Q: The target is the excreted virulence factor EspC (Type VII ESX diderm) from Micromonosporaceae.

Target sequence: MPGDNEEIRVVLSAFEAEARKWTDLADLMLALRNKSSALGLNPTAFFCGNPGTALALSGAYDGIFDLVNTLLTDAEAEFDQIAGALLIARDLYDGTDRTSASSFVKIYGE

Starting nanobody, numbered sequentially along the chain: EVQLVESGGGLVQPGGSLRLSCAASGFKFHRYDMSWVRQAPGKGLEWVSYINAYTGTTNYADSVKGRFTISRDNSKNTLYLQMNSLRAEDTASYYCARIDFVTHEFDVWGQGTLVTVSS

Here is the predicted structure of the unmutated complex.
């Protein structure tokens, strides 16, 4: 394959840089989810003299807590999928497979 | 923390088969292209095979094409190399390596597993 031209190299680098941003965002969502998981509360945190009210408030809190954790987990997965799609687009755009055997032979000498 | 551990090497007769495994930990395995690289005694490193993280596309060195099959199981964080029709010249230490998609360099290596093909 002829060597890269400057326009193609710039476009490939842009796909890679953008994919890196999305994997960084995915990692951030996981970190936030891990921090939020430490914020669970026992039903006794809601006690106000009526056991039925405490149980209802604890149940509502658990529901919101679970929703936030689910949303952060889903965001992590979605951002990771976006990064994957960008790298697939890079490979489709680059008719030359830059991860081909010839690339590795050049680096590691055969 | 970030770690690759190879296993499955050993002594085998010419024409035999082995399956190598590489267990990954400490990183998001599914995000990374992976390779197998080998080093024969007293020789330099020789790239063997490659697998893409997202598409599953594989490539092989000419010396192993048709005999070796690279695969991965993202649910187990494990890379595999199925080696068939082994020859004496396949004797080497086999390393799995992680590829950075920005630099295209091997940035994490395992300790290696020895494969000896001898009658």
């Amino acid at each position: 394959m002829p060597g890269d031209n400057e326009e193609i190299r710039v476009v490939l680098s842009a796909f890679e840089a953008e994919a890196r941003k999305w994997t960084d965002l995915a990692d951030l969502m996981l970190a936030l989810r891990n921090k939020s998981s430490a914020l669970g509360l026992n039903p006794t945190a809601f006690f106000c003299g009526n056991p039925g009210t405490a149980l209802a408030l604890s149940g509502a809190y658990d529901g919101i807590f679970d929703l936030v954790n689910t949303l952060l987990t889903d965001a992590e997965a979605e951002f990771d999928q976006i990064a994957g799609a960008l790298l697939i687009a890079r490979d489709l755009y680059d008719g030359t497979d830059r991860t081909s055997a010839s690339s590795f032979v050049k680096i590691y000498g055969e | 923390e970030v770690q690759l551990v190879e296993s499955g090497g050993g002594l085998v007769q010419p024409g035999g088969s082995l399956r190598l495994s590489c267990a990954a930990s400490g990183f998001k395995f599914h995000r990374y292209d992976m390779s197998w690289v080998r080093q024969a005694p007293g020789k330099g490193l020789e790239w063997v095979s490659y697998i893409n993280a997202y598409t599953g596309t594989t490539n092989y060195a000419d010396s192993v094409k048709g005999r070796f099959t690279i695969s991965r199981d993202n649910s187990k964080n494990t890379l595999y190399l199925q080696m068939n029709s082994l020859r004496a010249e396949d004797t080497a230490s086999y390393y799995c390596a992680r590829i950075d998609f920005v630099t295209h360099e091997f940035d994490v290596w395992g300790q290696g597993t020895l494969v000896t093909v001898s009658s």

A: Every structure and every effect on binding here is a computational prediction, not a measurement.

Q: Could you help me understand the effect of F106R on how well the binder recognises the target?

A: Recognition is predicted to suffer. The binder's Phe106, in CDR3, rests against the target's Phe104 and Tyr108 and makes a backbone hydrogen bond to the latter. With arginine, no reliable binding arrangement emerges. A charged, flexible side chain is probably a poor partner for those two aromatic rings.

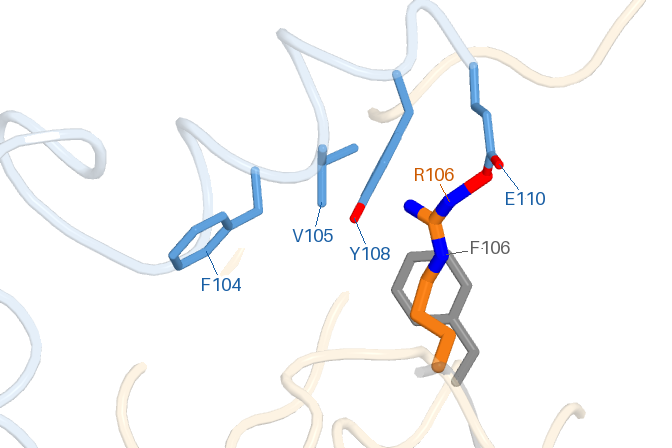
F106R beside the target's Phe104 and Tyr108, with the old side chain gray, the new one orange and target residues blue. Only one of the repeated predictions is pictured each time, with dashes for its possible hydrogen bonds; some don't hold up in repeat predictions, and the text doesn't count them.

Q: Characterise the effect of F101L on binding to the target.

A: Unfavourable: predicted binding suffers. Phe101, also in CDR3, lies against the target's helical residues Ala19, Arg20 and Leu87. The leucine mutant cannot be placed with confidence, which suggests that a hydrophobic side chain alone is insufficient and that the broad ring matters.

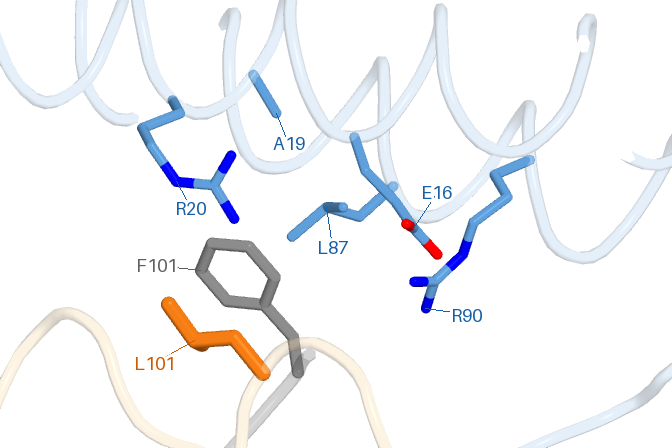
F101L with the target's Glu16, Ala19, Arg20 and Leu87.

Q: True or false: R31T strengthens binding to the target.

A: False; predicted binding is essentially unchanged. Arg31 in CDR1 forms salt bridges with the target's Asp27 and Asp80 and leans on Thr23, whereas threonine only grazes Asp80. The binder's Lys28 picks up salt bridges to both aspartates, perhaps making up for the lost charge. The starting design remains the parent sequence.

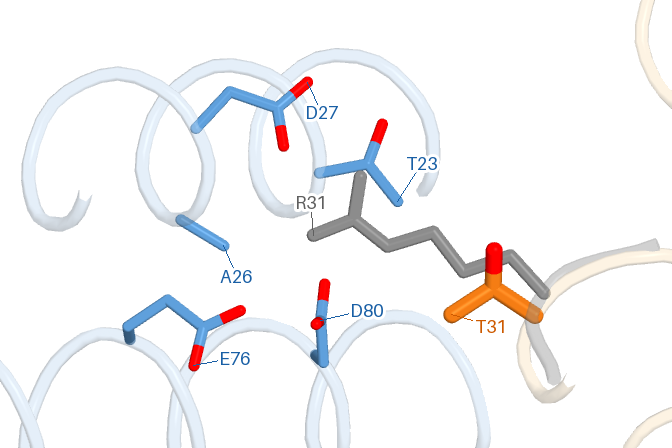
R31T with the target's Thr23, Asp27, Glu76 and Asp80.

Q: Is F101M deleterious to binding of the target?

A: Yes, it is predicted to be. Phenylalanine's contacts with the target's Ala19, Arg20 and Leu87 give way to an uncertain placement of the binder. Methionine is hydrophobic but, like leucine, lacks the flat face that seems to suit this site.

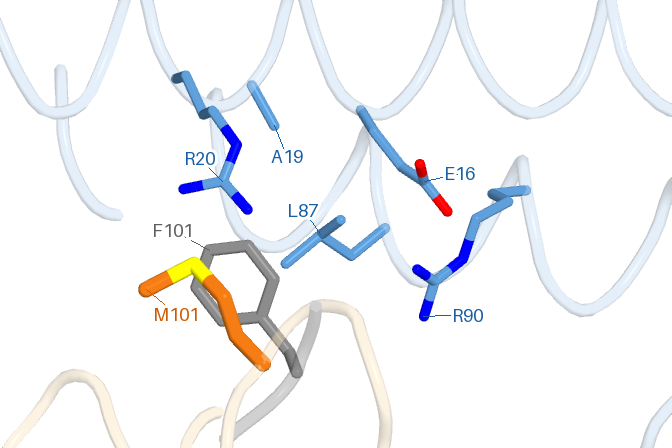
F101M near the target's Ala19, Arg20 and Leu87.

Q: If the N52Q mutant were made, would it lose grip on the target?

A: No, its predicted grip tightens greatly. Asn52 in CDR2 just brushes the target's Asp91; the longer glutamine also reaches Arg90 and Arg98, though all three contacts are faint. Nearby, the binder's Tyr54 leaves the target's Ile88 to settle against Asp80 and hydrogen-bond to it. That adjustment may matter more than glutamine's own contacts. N52Q joins the parent sequence.

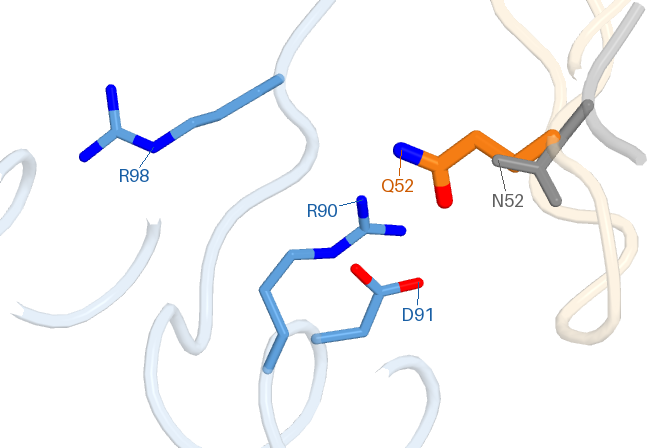
N52Q with the target's Arg90, Asp91 and Arg98.

Q: With Gln52 in place, how does F101M affect recognition of the target?

A: Predicted recognition suffers. In this parent sequence, Phe101 spans the target's Glu16, Ala19, Arg20 and Leu87. Methionine keeps only Leu87, so the slimmer chain apparently cannot cover the same surface.

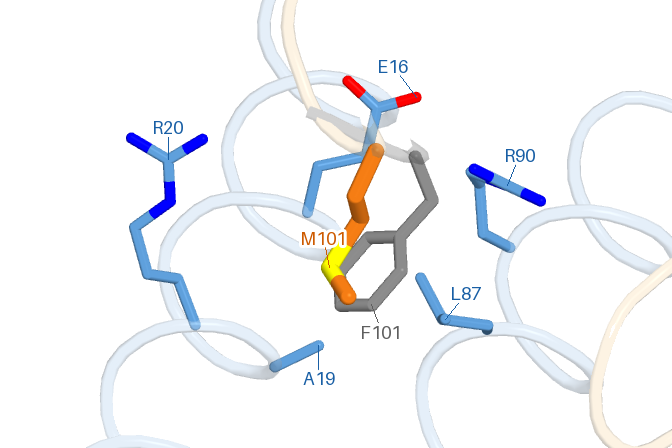
F101M in the Gln52 background, with the target's Glu16, Ala19, Arg20 and Leu87.

Q: How would you characterise the effect of N59R on binding?

A: Neutral: predicted binding is about the same. Asn59 in CDR2 makes only glancing contact with Asp97 in a target loop. Arginine could in principle pair with that acid, but it finds no lasting partner, so little seems lost or gained. Asn59 stays.

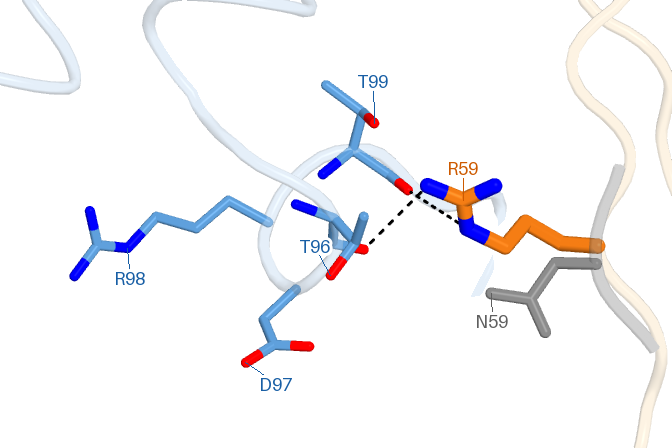
N59R beside the target's Thr96, Asp97, Arg98 and Thr99.

Q: True or false: R31L strengthens binding.

A: False; predicted binding gets much weaker. Arg31 now touches the target's Thr23 and forms salt bridges with three acids, Asp27, Glu76 and Asp80. Leucine leaves the complex without a dependable arrangement, plausibly because it offers those acids neither charge nor hydrogen bonds. The tolerated threonine was small and polar, had apparent help from Lys28, and sat in a different parent sequence.

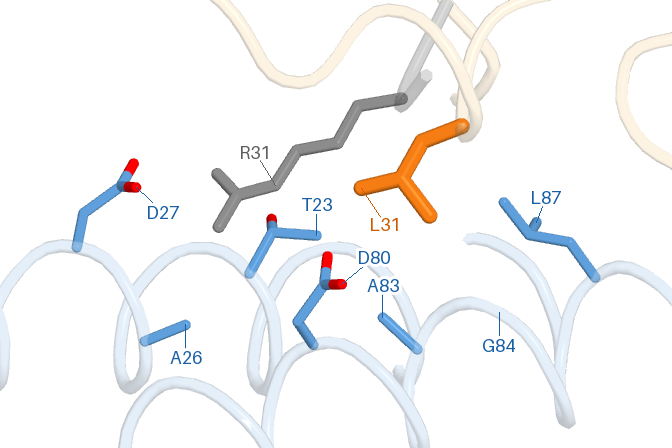
R31L with the target's Thr23, Asp27 and Asp80.

Q: Is Y54W deleterious to binding?

A: Yes, the prediction is for weaker binding. Tyr54 in CDR2 lies across the target's Asp80, Gly84 and Leu87 and hydrogen-bonds to Asp80. Tryptophan keeps the packing and adds Ile88, but loses that bond. Elsewhere, the binder's Gln52 gains a hydrogen bond to Asp91, while Arg31 loses its salt bridge to Glu76 and Phe101 its contact with Glu16. Extra bulk does not seem to make up for the tyrosine hydroxyl.

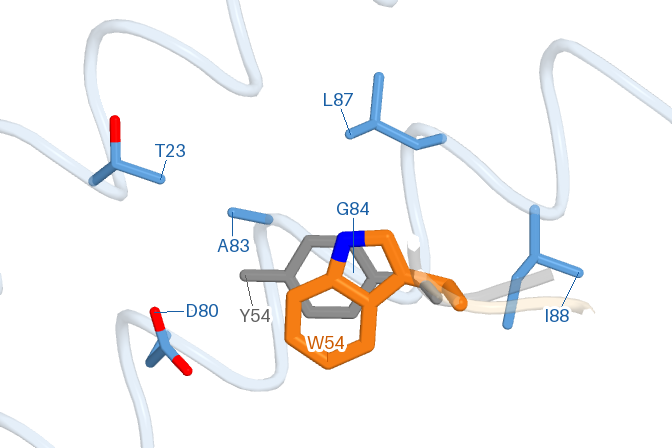
Y54W with the target's Asp80, Gly84, Leu87 and Ile88.

Q: Would the R31I mutant lose grip on the target?

A: Yes, its grip is expected to loosen sharply. Arginine's links to the target's Asp27, Glu76 and Asp80 are gone, and no convincing complex takes shape. Isoleucine, like leucine, presents only hydrocarbon to an acidic patch, which is the likely trouble.

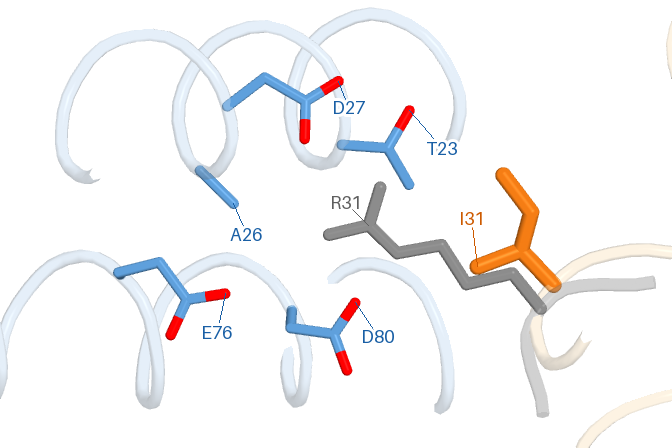
R31I with the target's Asp27, Glu76 and Asp80.

Q: What does E105V do to the binder's recognition of the target?

A: Predicted recognition looks essentially the same. Glu105 in CDR3 only skims the target's Tyr108, and so does valine. With so little contact, the charge here appears to count for little. The replacement is not kept.

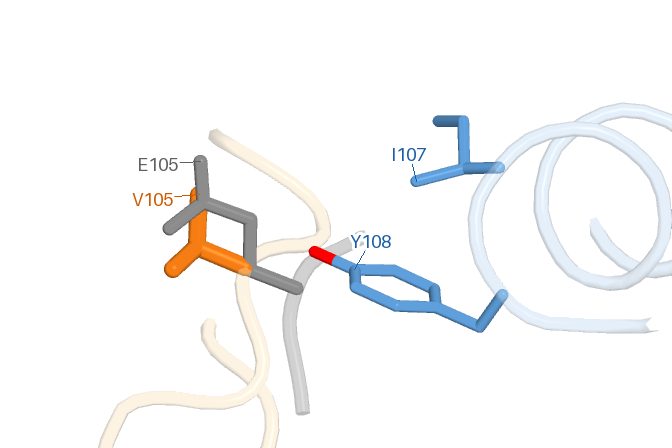
E105V near the target's Ile107 and Tyr108.

Q: Characterise the effect of Y32W on binding.

A: Favourable: predicted binding improves. Neither tyrosine nor tryptophan at this CDR1 position makes sustained contact with the target, although the binder's Thr55 newly meets the target's Leu87. The larger ring may act indirectly on the loops, but the contacts do not settle the cause. The parent sequence now carries N52Q+Y32W.

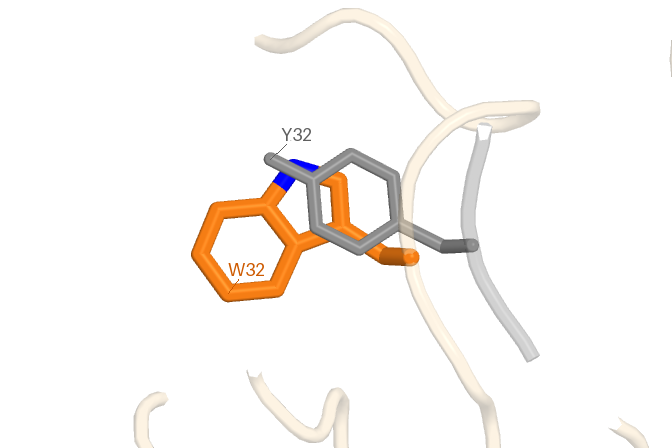
Y32W, with no target residue close enough to be drawn.

Q: True or false: Y54I strengthens binding.

A: False; binding is predicted to weaken. Tyrosine's hydrogen bond and close fit give way to light touches on the target's Thr23, Asp80, Ala83, Gly84 and Leu87. The binder's His30 also loses its packing and hydrogen bond with Asp80, although Gln52 gains a bond to Asp91. Both replacements for Tyr54 give up its bond to Asp80, suggesting that a ring tipped with a hydroxyl suits this spot.

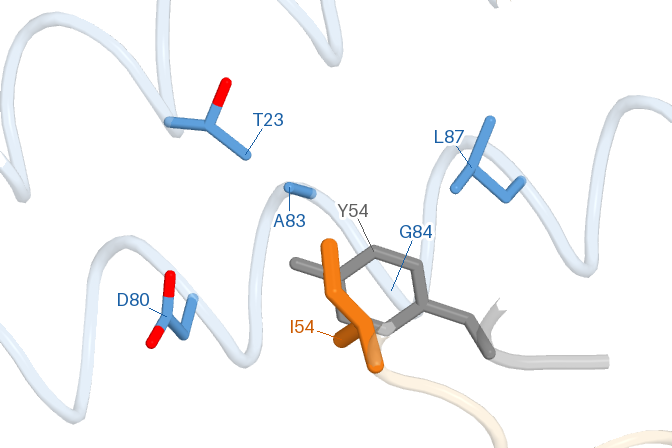
Y54I with the target's Asp80, Ala83, Gly84 and Leu87.

Q: Is F29V deleterious to binding?

A: No, it is predicted to be advantageous. This CDR1 position has no steady contact with the target before or after, but the binder shifts its seat. Its Arg31 now meets the target's Ala26, Trp32 meets Arg20, and Gln52 hydrogen-bonds to Asp91, while Tyr54 loses its packing against Leu87. The smaller side chain may let CDR1 settle differently. The parent sequence becomes N52Q+Y32W+F29V.

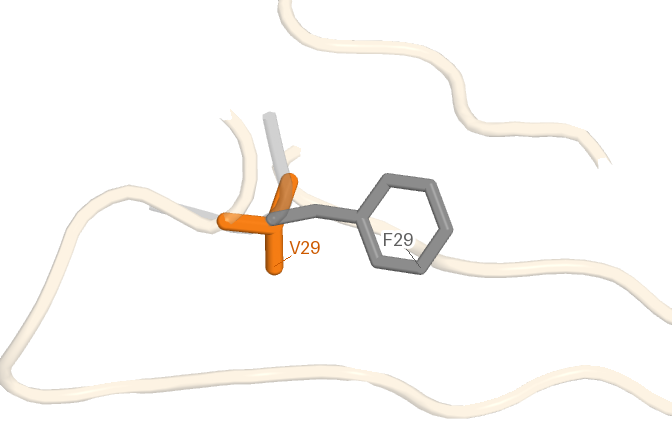
F29V, with no target residue near enough to appear.

Q: If the V102N mutant were made, would it lose grip?

A: No, its modelled grip stays about the same. Val102 in CDR3 sits against the target's Glu16 and Arg20. Asparagine keeps both contacts, adds Ala17 and hydrogen-bonds to that residue's backbone. A new hydrogen bond need not bring a net gain, perhaps because a polar group must shed water to form it. Val102 is retained.

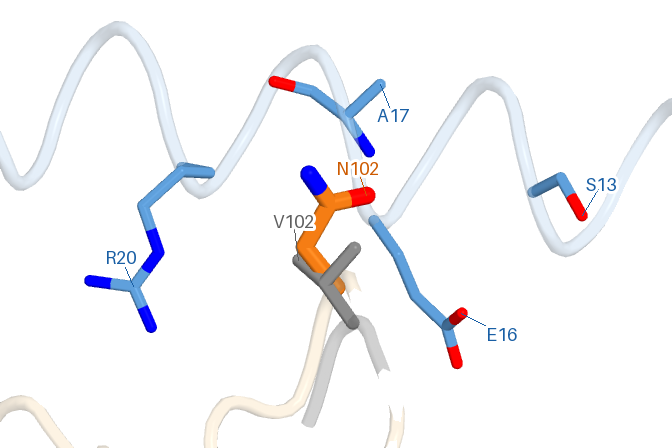
V102N with the target's Glu16, Ala17 and Arg20.

Q: Could you explain the effect of F101R on recognition of the target?

A: Predicted recognition suffers badly. Arginine keeps contact with the target's Arg20 but abandons Glu16, Ala19 and Leu87, touching Thr23 and forming salt bridges with Asp24 and Asp27 instead. The binder's Val102 and His104 both lose their hold on Glu16, and Trp32 comes off Arg20.

Some contacts are gained: the binder's Tyr54 with Leu87, its Ile99 with the target's Phe104, and its His104 through a backbone hydrogen bond with Tyr108. Even with new salt bridges, these apparently cannot replace the fit of the phenylalanine ring.

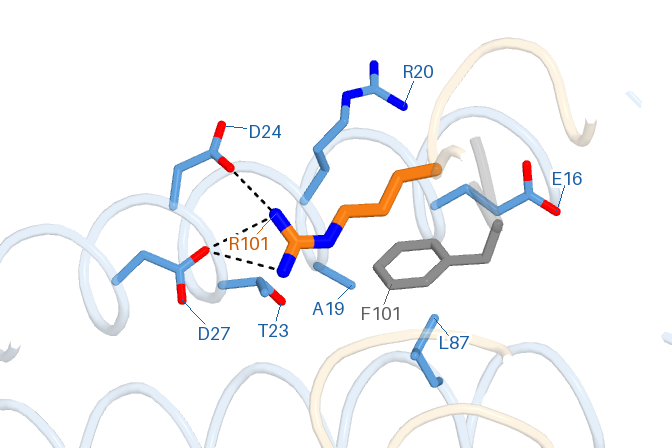
F101R with the target's Glu16, Arg20, Asp24, Asp27 and Leu87.

Q: Characterise the effect of R31M on binding.

A: Strongly unfavourable: predicted binding falls a long way. Arg31 rests against the target's Thr23, Ala26 and Glu76 and forms salt bridges with Asp27, Glu76 and Asp80. The methionine mutant has no trustworthy placement. It offers a long, flexible chain without the charge, so reach alone seems insufficient.

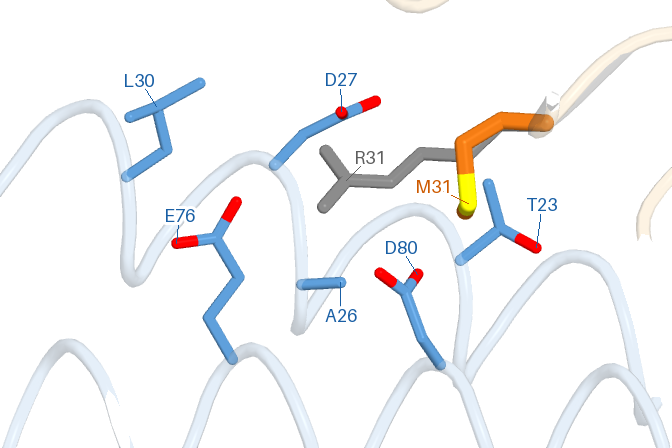
R31M laid onto the earlier design's pose, with the target's Asp27, Glu76 and Asp80.

Q: Which design comes out best overall?

A: The F29V+Y32W+N52Q mutant. Its predicted binding is far better than the starting design's, though confidence in the modelled interface is only moderate.

Final sequence: EVQLVESGGGLVQPGGSLRLSCAASGFKVHRWDMSWVRQAPGKGLEWVSYIQAYTGTTNYADSVKGRFTISRDNSKNTLYLQMNSLRAEDTASYYCARIDFVTHEFDVWGQGTLVTVSS

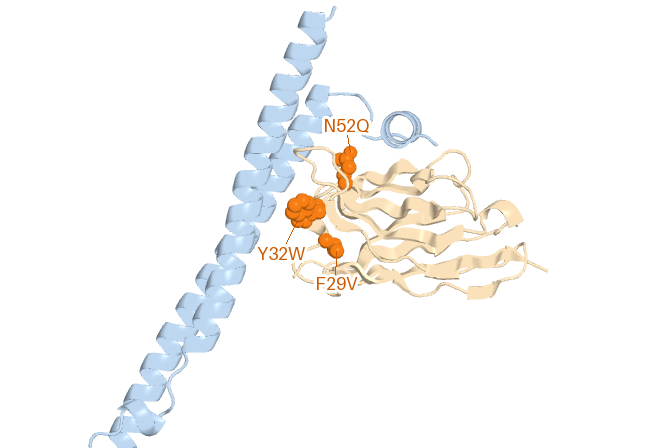
The whole final complex, with the target pale blue, the binder pale orange and the side chains changed by F29V+Y32W+N52Q as orange spheres.

Q: What does this target want from a binder?

A: The predictions favour positive charge facing the target's Asp27, Glu76 and Asp80, supplied by the binder's Arg31. They favour phenylalanine at binder position 101, across the target's Glu16, Ala19, Arg20 and Leu87, and at position 106, against the target's Phe104 and Tyr108. At position 54 they favour tyrosine, which in the final model lies along the helix at Ala83 and Gly84 and hydrogen-bonds to Thr23 and Asp80.

Glutamine at binder position 52, tryptophan at 32 and valine at 29 each improve predicted binding. None makes firm contact when first introduced, so they probably help by adjusting how the loops sit. Binder positions 59, 102 and 105 each tolerate the one replacement tried, without benefit.

The predictions argue against hydrophobic replacements for Arg31, against tryptophan or isoleucine in place of Tyr54, and against giving up the ring of Phe101 or Phe106, even where a replacement brings new contacts.